Scientist: A tyrosine flanked by prolines in a surface loop marks this site on YdeN, a putative hydrolase from Actinomycetes.

The target reads: MWNRSFLILHGVENRRPAEHWQYDLAQRLREHGEQVFYPQLPDPDQPSLDAWVEAIEAELRMMRGERVVVCHSLGCAAWFHVAARRGETPAADRVLLVGPPGPSAFSWDAIAGFTPEPLDLTRLKLAVATPRLVCSDNDPYCPEGAAEVFGRPLGCDVDLLTGAGHLAIPDGYGPWPSALDWCLDPGTRLTVN

The starting minibinder, 63 residues long, reads: RNVFEIIESMTREEAEELLELAEREGASDLLIRIIKGFLSSNFPFPERGTGRTVEELLREIMS

How do they meet?

Colleague: That tyrosine, target Y141, touches binder F4, E8 and F38. Binder helix 3 follows the target loop spanning N138 to E144, the binder's N-terminal end meets target W108, and the loop after helix 3 reaches target P170 and D171. All structures and outcomes here are computed, with nothing measured in a laboratory.

Scientist: Each step is compared with the parent sequence, the best design so far. What does F38L do, where the ring rests on target P140 and Y141?

Colleague: The variant is predicted to bind much more weakly, and has no reliable placement. Leucine probably cannot replace the broad aromatic face against those two rings.

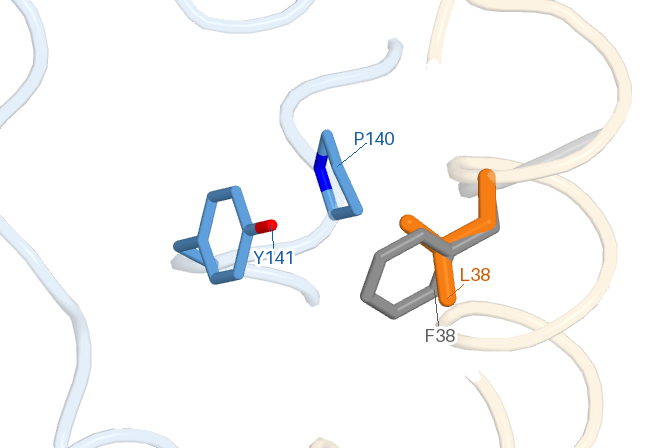
F38L beside target P140 and Y141, with the old side chain gray, the new one orange and target residues blue. These views use one predicted model apiece and draw its polar contacts as dashes; only those that persist from model to model count as bonds in the text.

Scientist: And N2R/E5V/L30V/S41G? On the target, N2 touches S107 and W108, E5 touches W108, L30 touches P143 and E144, and S41 grazes N138, P140, G165 and D171.

Colleague: Predicted binding is far weaker. All four new residues only skim the target, and the backbone hydrogen bonds from binder S40 and N42 disappear. No single substitution can be blamed.

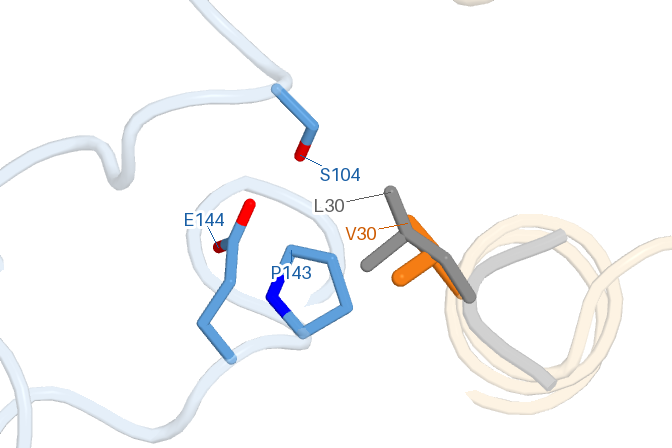
L30V with target S104, P143 and E144.

Scientist: What about F4I/E5F/G37L/S40Q? F4 lies against target S104, A105 and Y141, and E5 against W108. G37 brushes target N138 and P140, while S40 hydrogen-bonds to N138.

Colleague: This design is expected to bind much more weakly. The binder shifts, and none of the four keeps a stable contact. Lost aromatic packing or crowding along helix 3 could contribute.

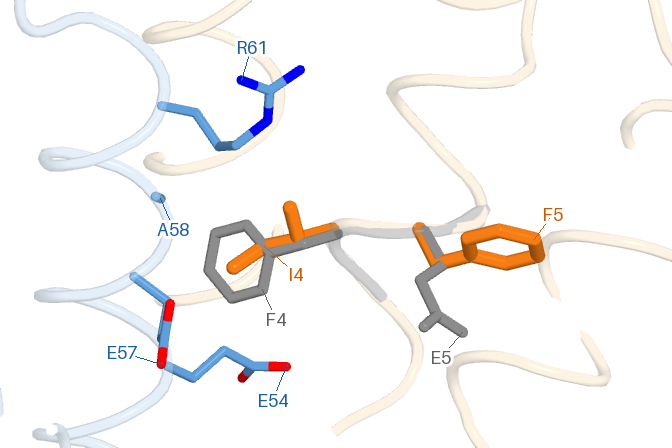
F4I/E5F with target E54, E57, A58 and R61, the old binder overlaid on the new pose.

Scientist: How does F38M fare, replacing the ring on target P140 and Y141?

Colleague: It is predicted to bind far more weakly. Methionine keeps P140 but loses Y141, and binder E5 leaves target W108. A flexible hydrophobic chain seems a poor stand-in for a flat ring.

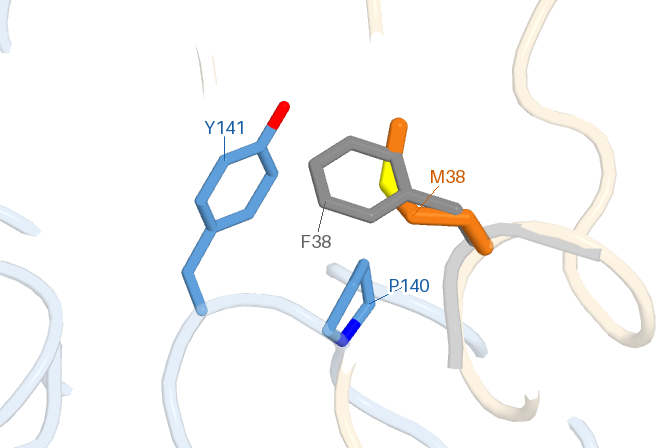
F38M with target P140 and Y141.

Scientist: Binder S41 only grazes target N138, P140, G165 and D171. What happens with S41W?

Colleague: Modelled binding weakens sharply. Tryptophan contacts target P140, Y141, G165, H166 and D171, but binder S40 and N42 lose their backbone hydrogen bonds, and N42 leaves target P170. The bulk probably pries the binder loop out of position.

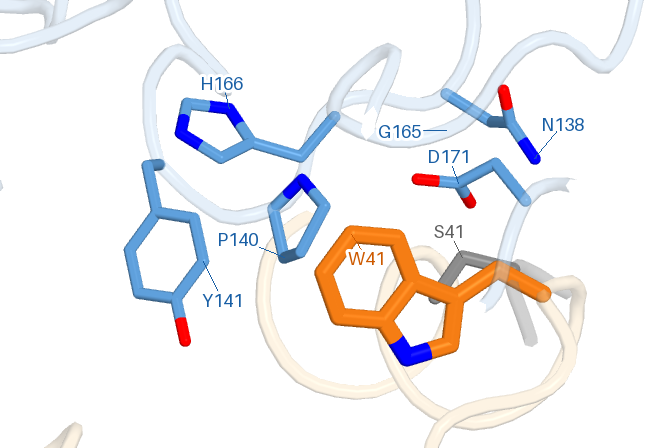
S41W among target N138, P140, Y141, G165, H166 and D171.

Scientist: And N2S, where asparagine sits against target S107 and W108?

Colleague: It is predicted to bind more tightly, so N2S joins the parent sequence. Serine touches the same residues, which leaves the gain unexplained by contacts.

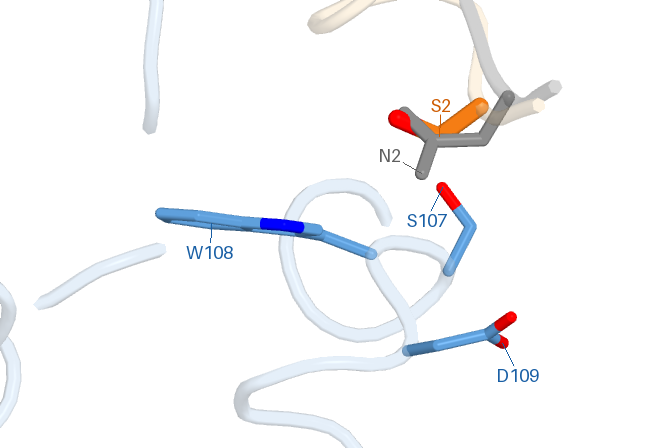
N2S with target S107, W108 and D109.

Scientist: Binder E8 hydrogen-bonds to target Y141. What does E8L do?

Colleague: Much weaker binding is predicted. Leucine rests on target W108 instead, binder E5 nears the like charge of target D109, and binder S2, L30 and S40 lose contacts. The bond to tyrosine, which leucine cannot make, may help align the whole interface.

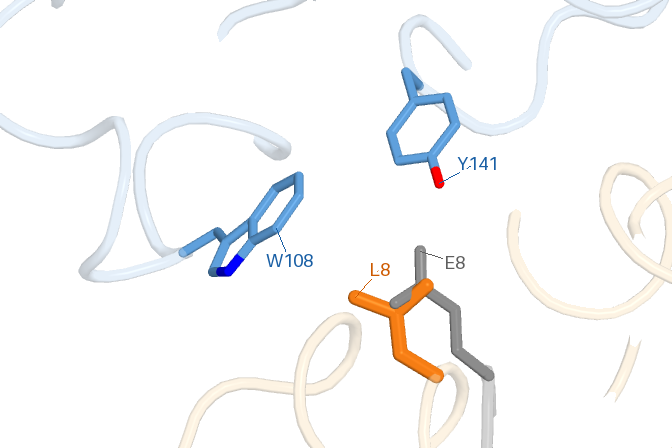
E8L with target W108 and Y141.

Scientist: What of N42I? The asparagine touches target P170, and its backbone hydrogen-bonds to D171.

Colleague: The variant is expected to bind far more weakly, and its position is uncertain. A beta-branched side chain may resist the loop shape that this backbone bond needs.

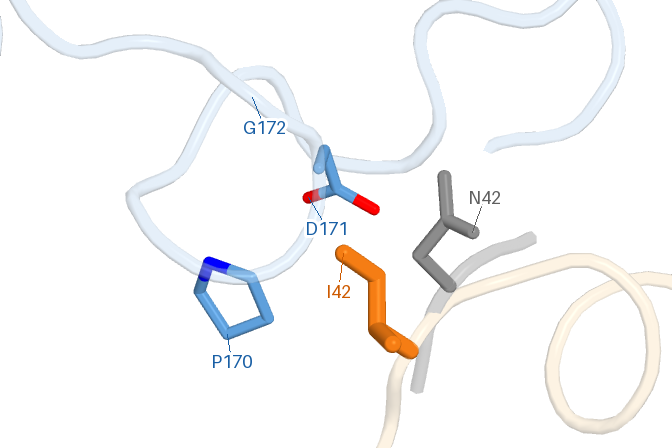
N42I with target P170, D171 and G172.

Scientist: And E5L, at the glutamate lying on target W108?

Colleague: Predicted binding is much weaker, although leucine still lies on W108. The contacts do not explain this, but making a tryptophan's neighbor more hydrophobic need not help.

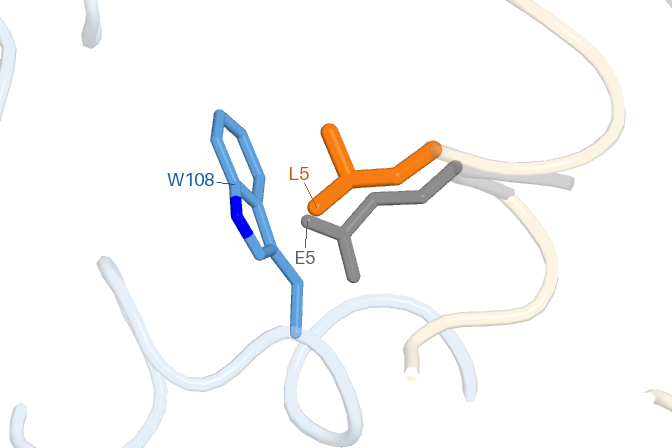
E5L beside target W108.

Scientist: Binder F43 makes only glancing contact with target Y141. How does F43Q fare?

Colleague: It is predicted to bind much more weakly, with no dependable arrangement of the complex. Perhaps the ring supports the binder's own loop, a job that polar glutamine would do poorly.

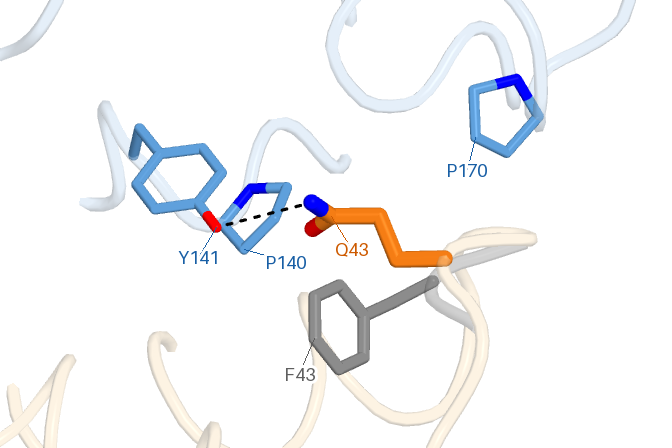
F43Q with target P140, Y141 and P170.

Scientist: What about L30K, where leucine leans on target P143 and E144?

Colleague: The computed result is far weaker binding. Lysine forms a salt bridge with E144 but gives up P143. An exposed charge pair probably cannot repay the lost nonpolar packing.

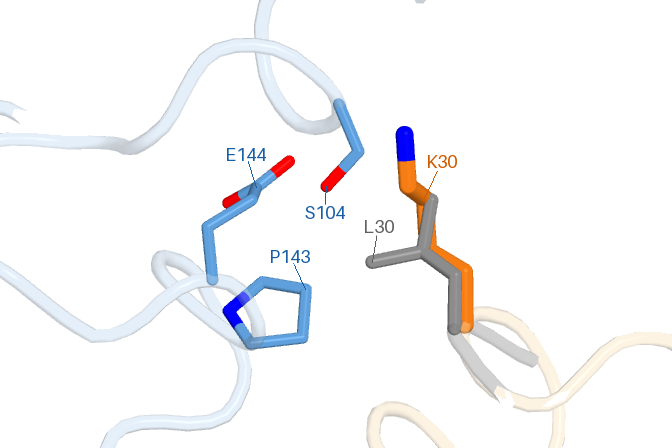
L30K with target S104, P143 and E144.

Scientist: Consider S2G/R33W/F38M/N42Y. On the target, S2 meets S107 and W108, R33 touches P143 and hydrogen-bonds to its backbone, F38 covers P140 and Y141, and N42 engages P170 and D171.

Colleague: This combination is predicted to bind much more weakly and cannot be placed reliably. F38M was already costly alone, so it may contribute, but the other effects cannot be separated.

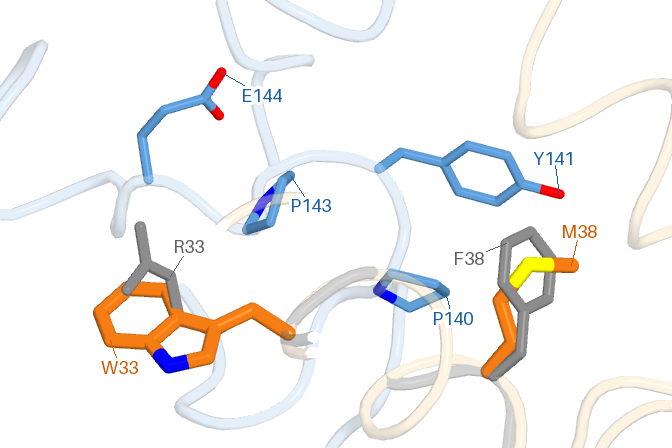
R33W/F38M with target P140, Y141, P143 and E144, the variant overlaid on the earlier design's pose.

Scientist: And E5D/R33L/F38I/P44I? E5 contacts target W108, R33 target P143, F38 target P140 and Y141, and P44 target P170.

Colleague: Expected binding drops steeply, and no trustworthy pose emerges. Losing the F38 ring is a plausible cause, though this step alters contacts across the whole site.

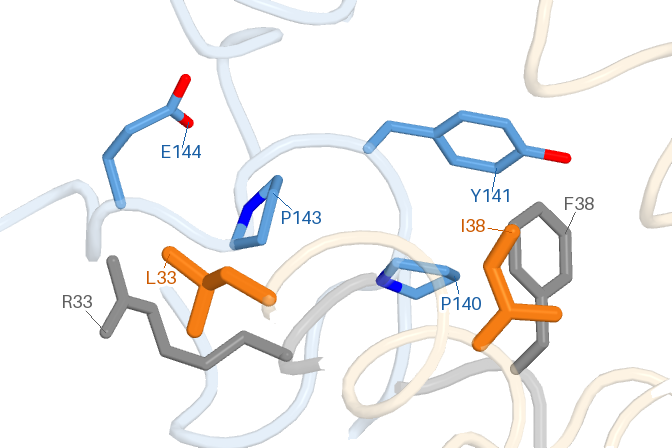
R33L/F38I with target P140, Y141, P143 and E144.

Scientist: Binder G37 just brushes target N138 and P140. What does G37N do?

Colleague: Tighter binding is predicted, and the parent sequence now carries N2S/G37N. Asparagine nestles against target N138, D139 and P140 and hydrogen-bonds to the D139 backbone, while binder S41 settles onto P140. The small amide likely fills a gap and gives the target backbone a polar partner.

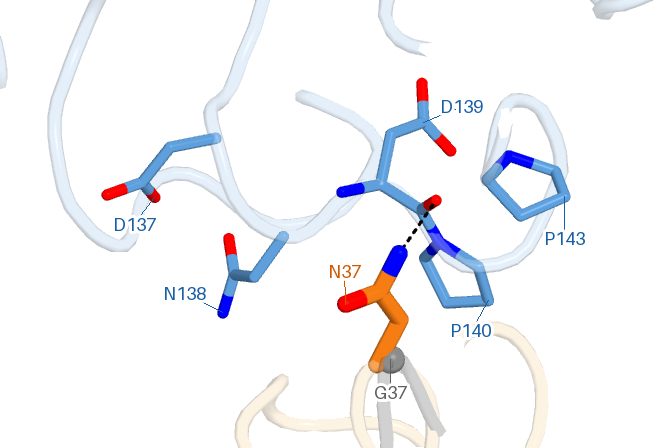
G37N with target D137, N138, D139, P140 and P143.

Scientist: How about L30I, at the leucine against target P143 and E144?

Colleague: Predicted binding is essentially unchanged, so the parent sequence stays. Isoleucine keeps E144, though not P143. Its similar size and nonpolar character probably make it an even trade.

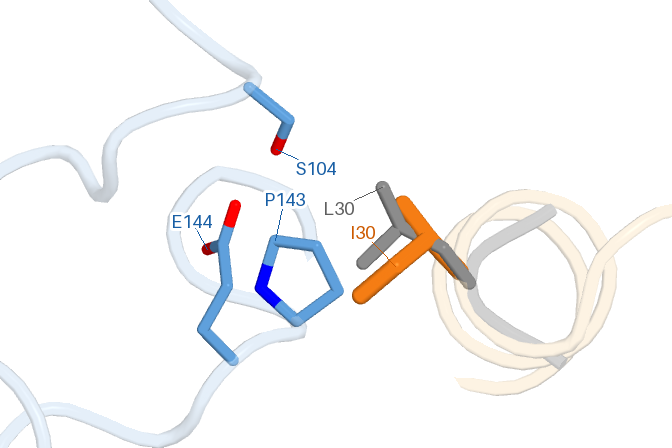
L30I with target S104, P143 and E144.

Scientist: With N37 now next door, what does F38L do at the ring covering target P140 and Y141?

Colleague: It is again predicted to bind far more weakly. Leucine reaches only P140, and although binder E8 now presses on Y141, binder S41 slips off P140. The neighboring asparagine apparently does not make the ring dispensable.

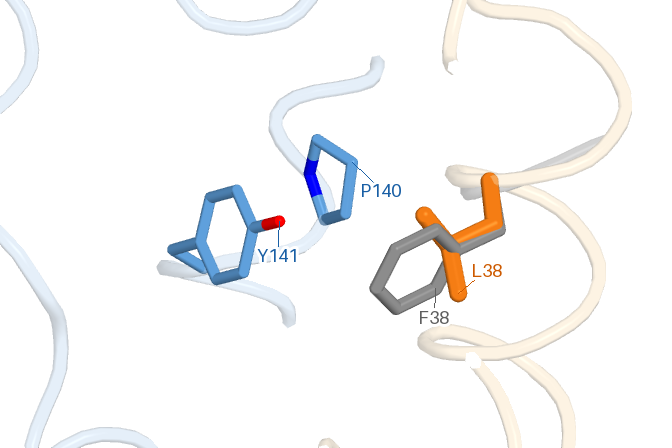
F38L with target P140 and Y141.

Scientist: What about L30I/S40T/N42G/L58Y? L30 touches target P143 and E144, and S40 hydrogen-bonds to target N138 through backbone and side chain. N42 touches target P170 and D171, with a backbone bond to the latter, and L58 in helix 4 has no lasting target contact.

Colleague: The design is predicted to bind more tightly, and all four substitutions are kept. I30 touches both P143 and E144, T40 preserves the bonds to N138, G42 retains just the backbone bond to D171, and Y58 has no lasting contact either. Nothing new at the interface explains the gain. Glycine might ease the loop's turn, but only L30I appears alone, and there it is neutral.

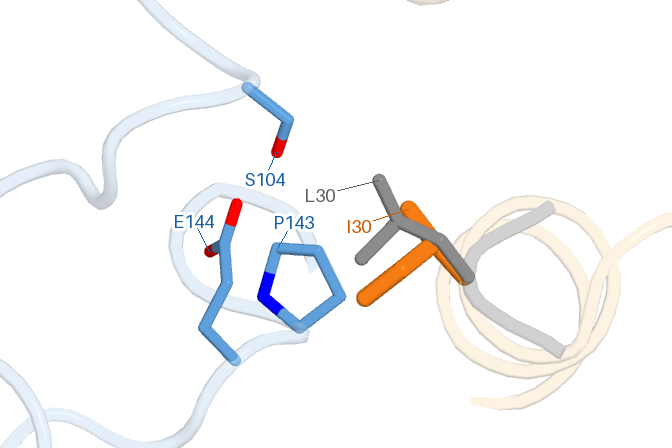
L30I with target S104, P143 and E144.

Scientist: Which design comes out best overall?

Colleague: The one carrying N2S/L30I/G37N/S40T/N42G/L58Y. It is predicted to bind far more tightly than the start, with a confidently modelled interface.

Its sequence is: RSVFEIIESMTREEAEELLELAEREGASDILIRIIKNFLTSGFPFPERGTGRTVEELYREIMS

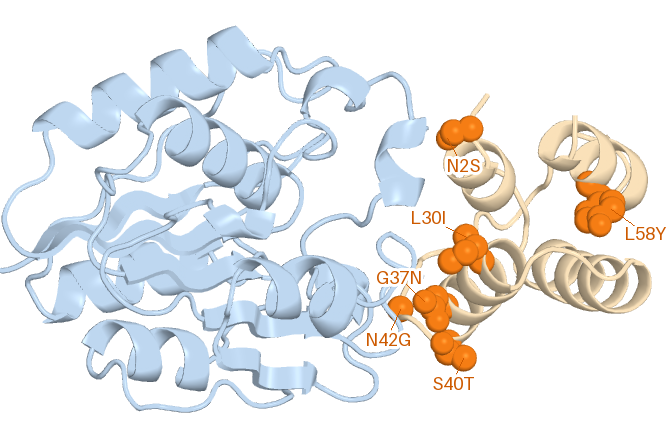
The whole final complex, with the target pale blue, the binder pale orange and side chains that differ from the start as orange spheres.

Scientist: So what does this target want from a binder?

Colleague: The predictions favor a close fit to the target loop from N138 to E144. That means phenylalanine at binder position 38 over P140 and Y141, glutamate at 8 bonding to Y141, and leucine or isoleucine at 30 near P143 and E144. The polar end of that loop suits asparagine at binder position 37, bonding to the D139 backbone, and serine or threonine at 40, bonding to N138.

At the edges, they favor binder S2 and E5 beside target W108, and a loop that keeps S41 and F43, with glycine or asparagine at 42 offering its backbone to target D171. Binder F4, R33, I34 and P44 also carry contacts, though no step isolates their preferences. The predictions argue against aliphatic replacements for F38, leucine at 5 or 8, lysine at 30, glutamine at 43 and bulky side chains at 41 or 42, even where such a substitution adds a contact of its own.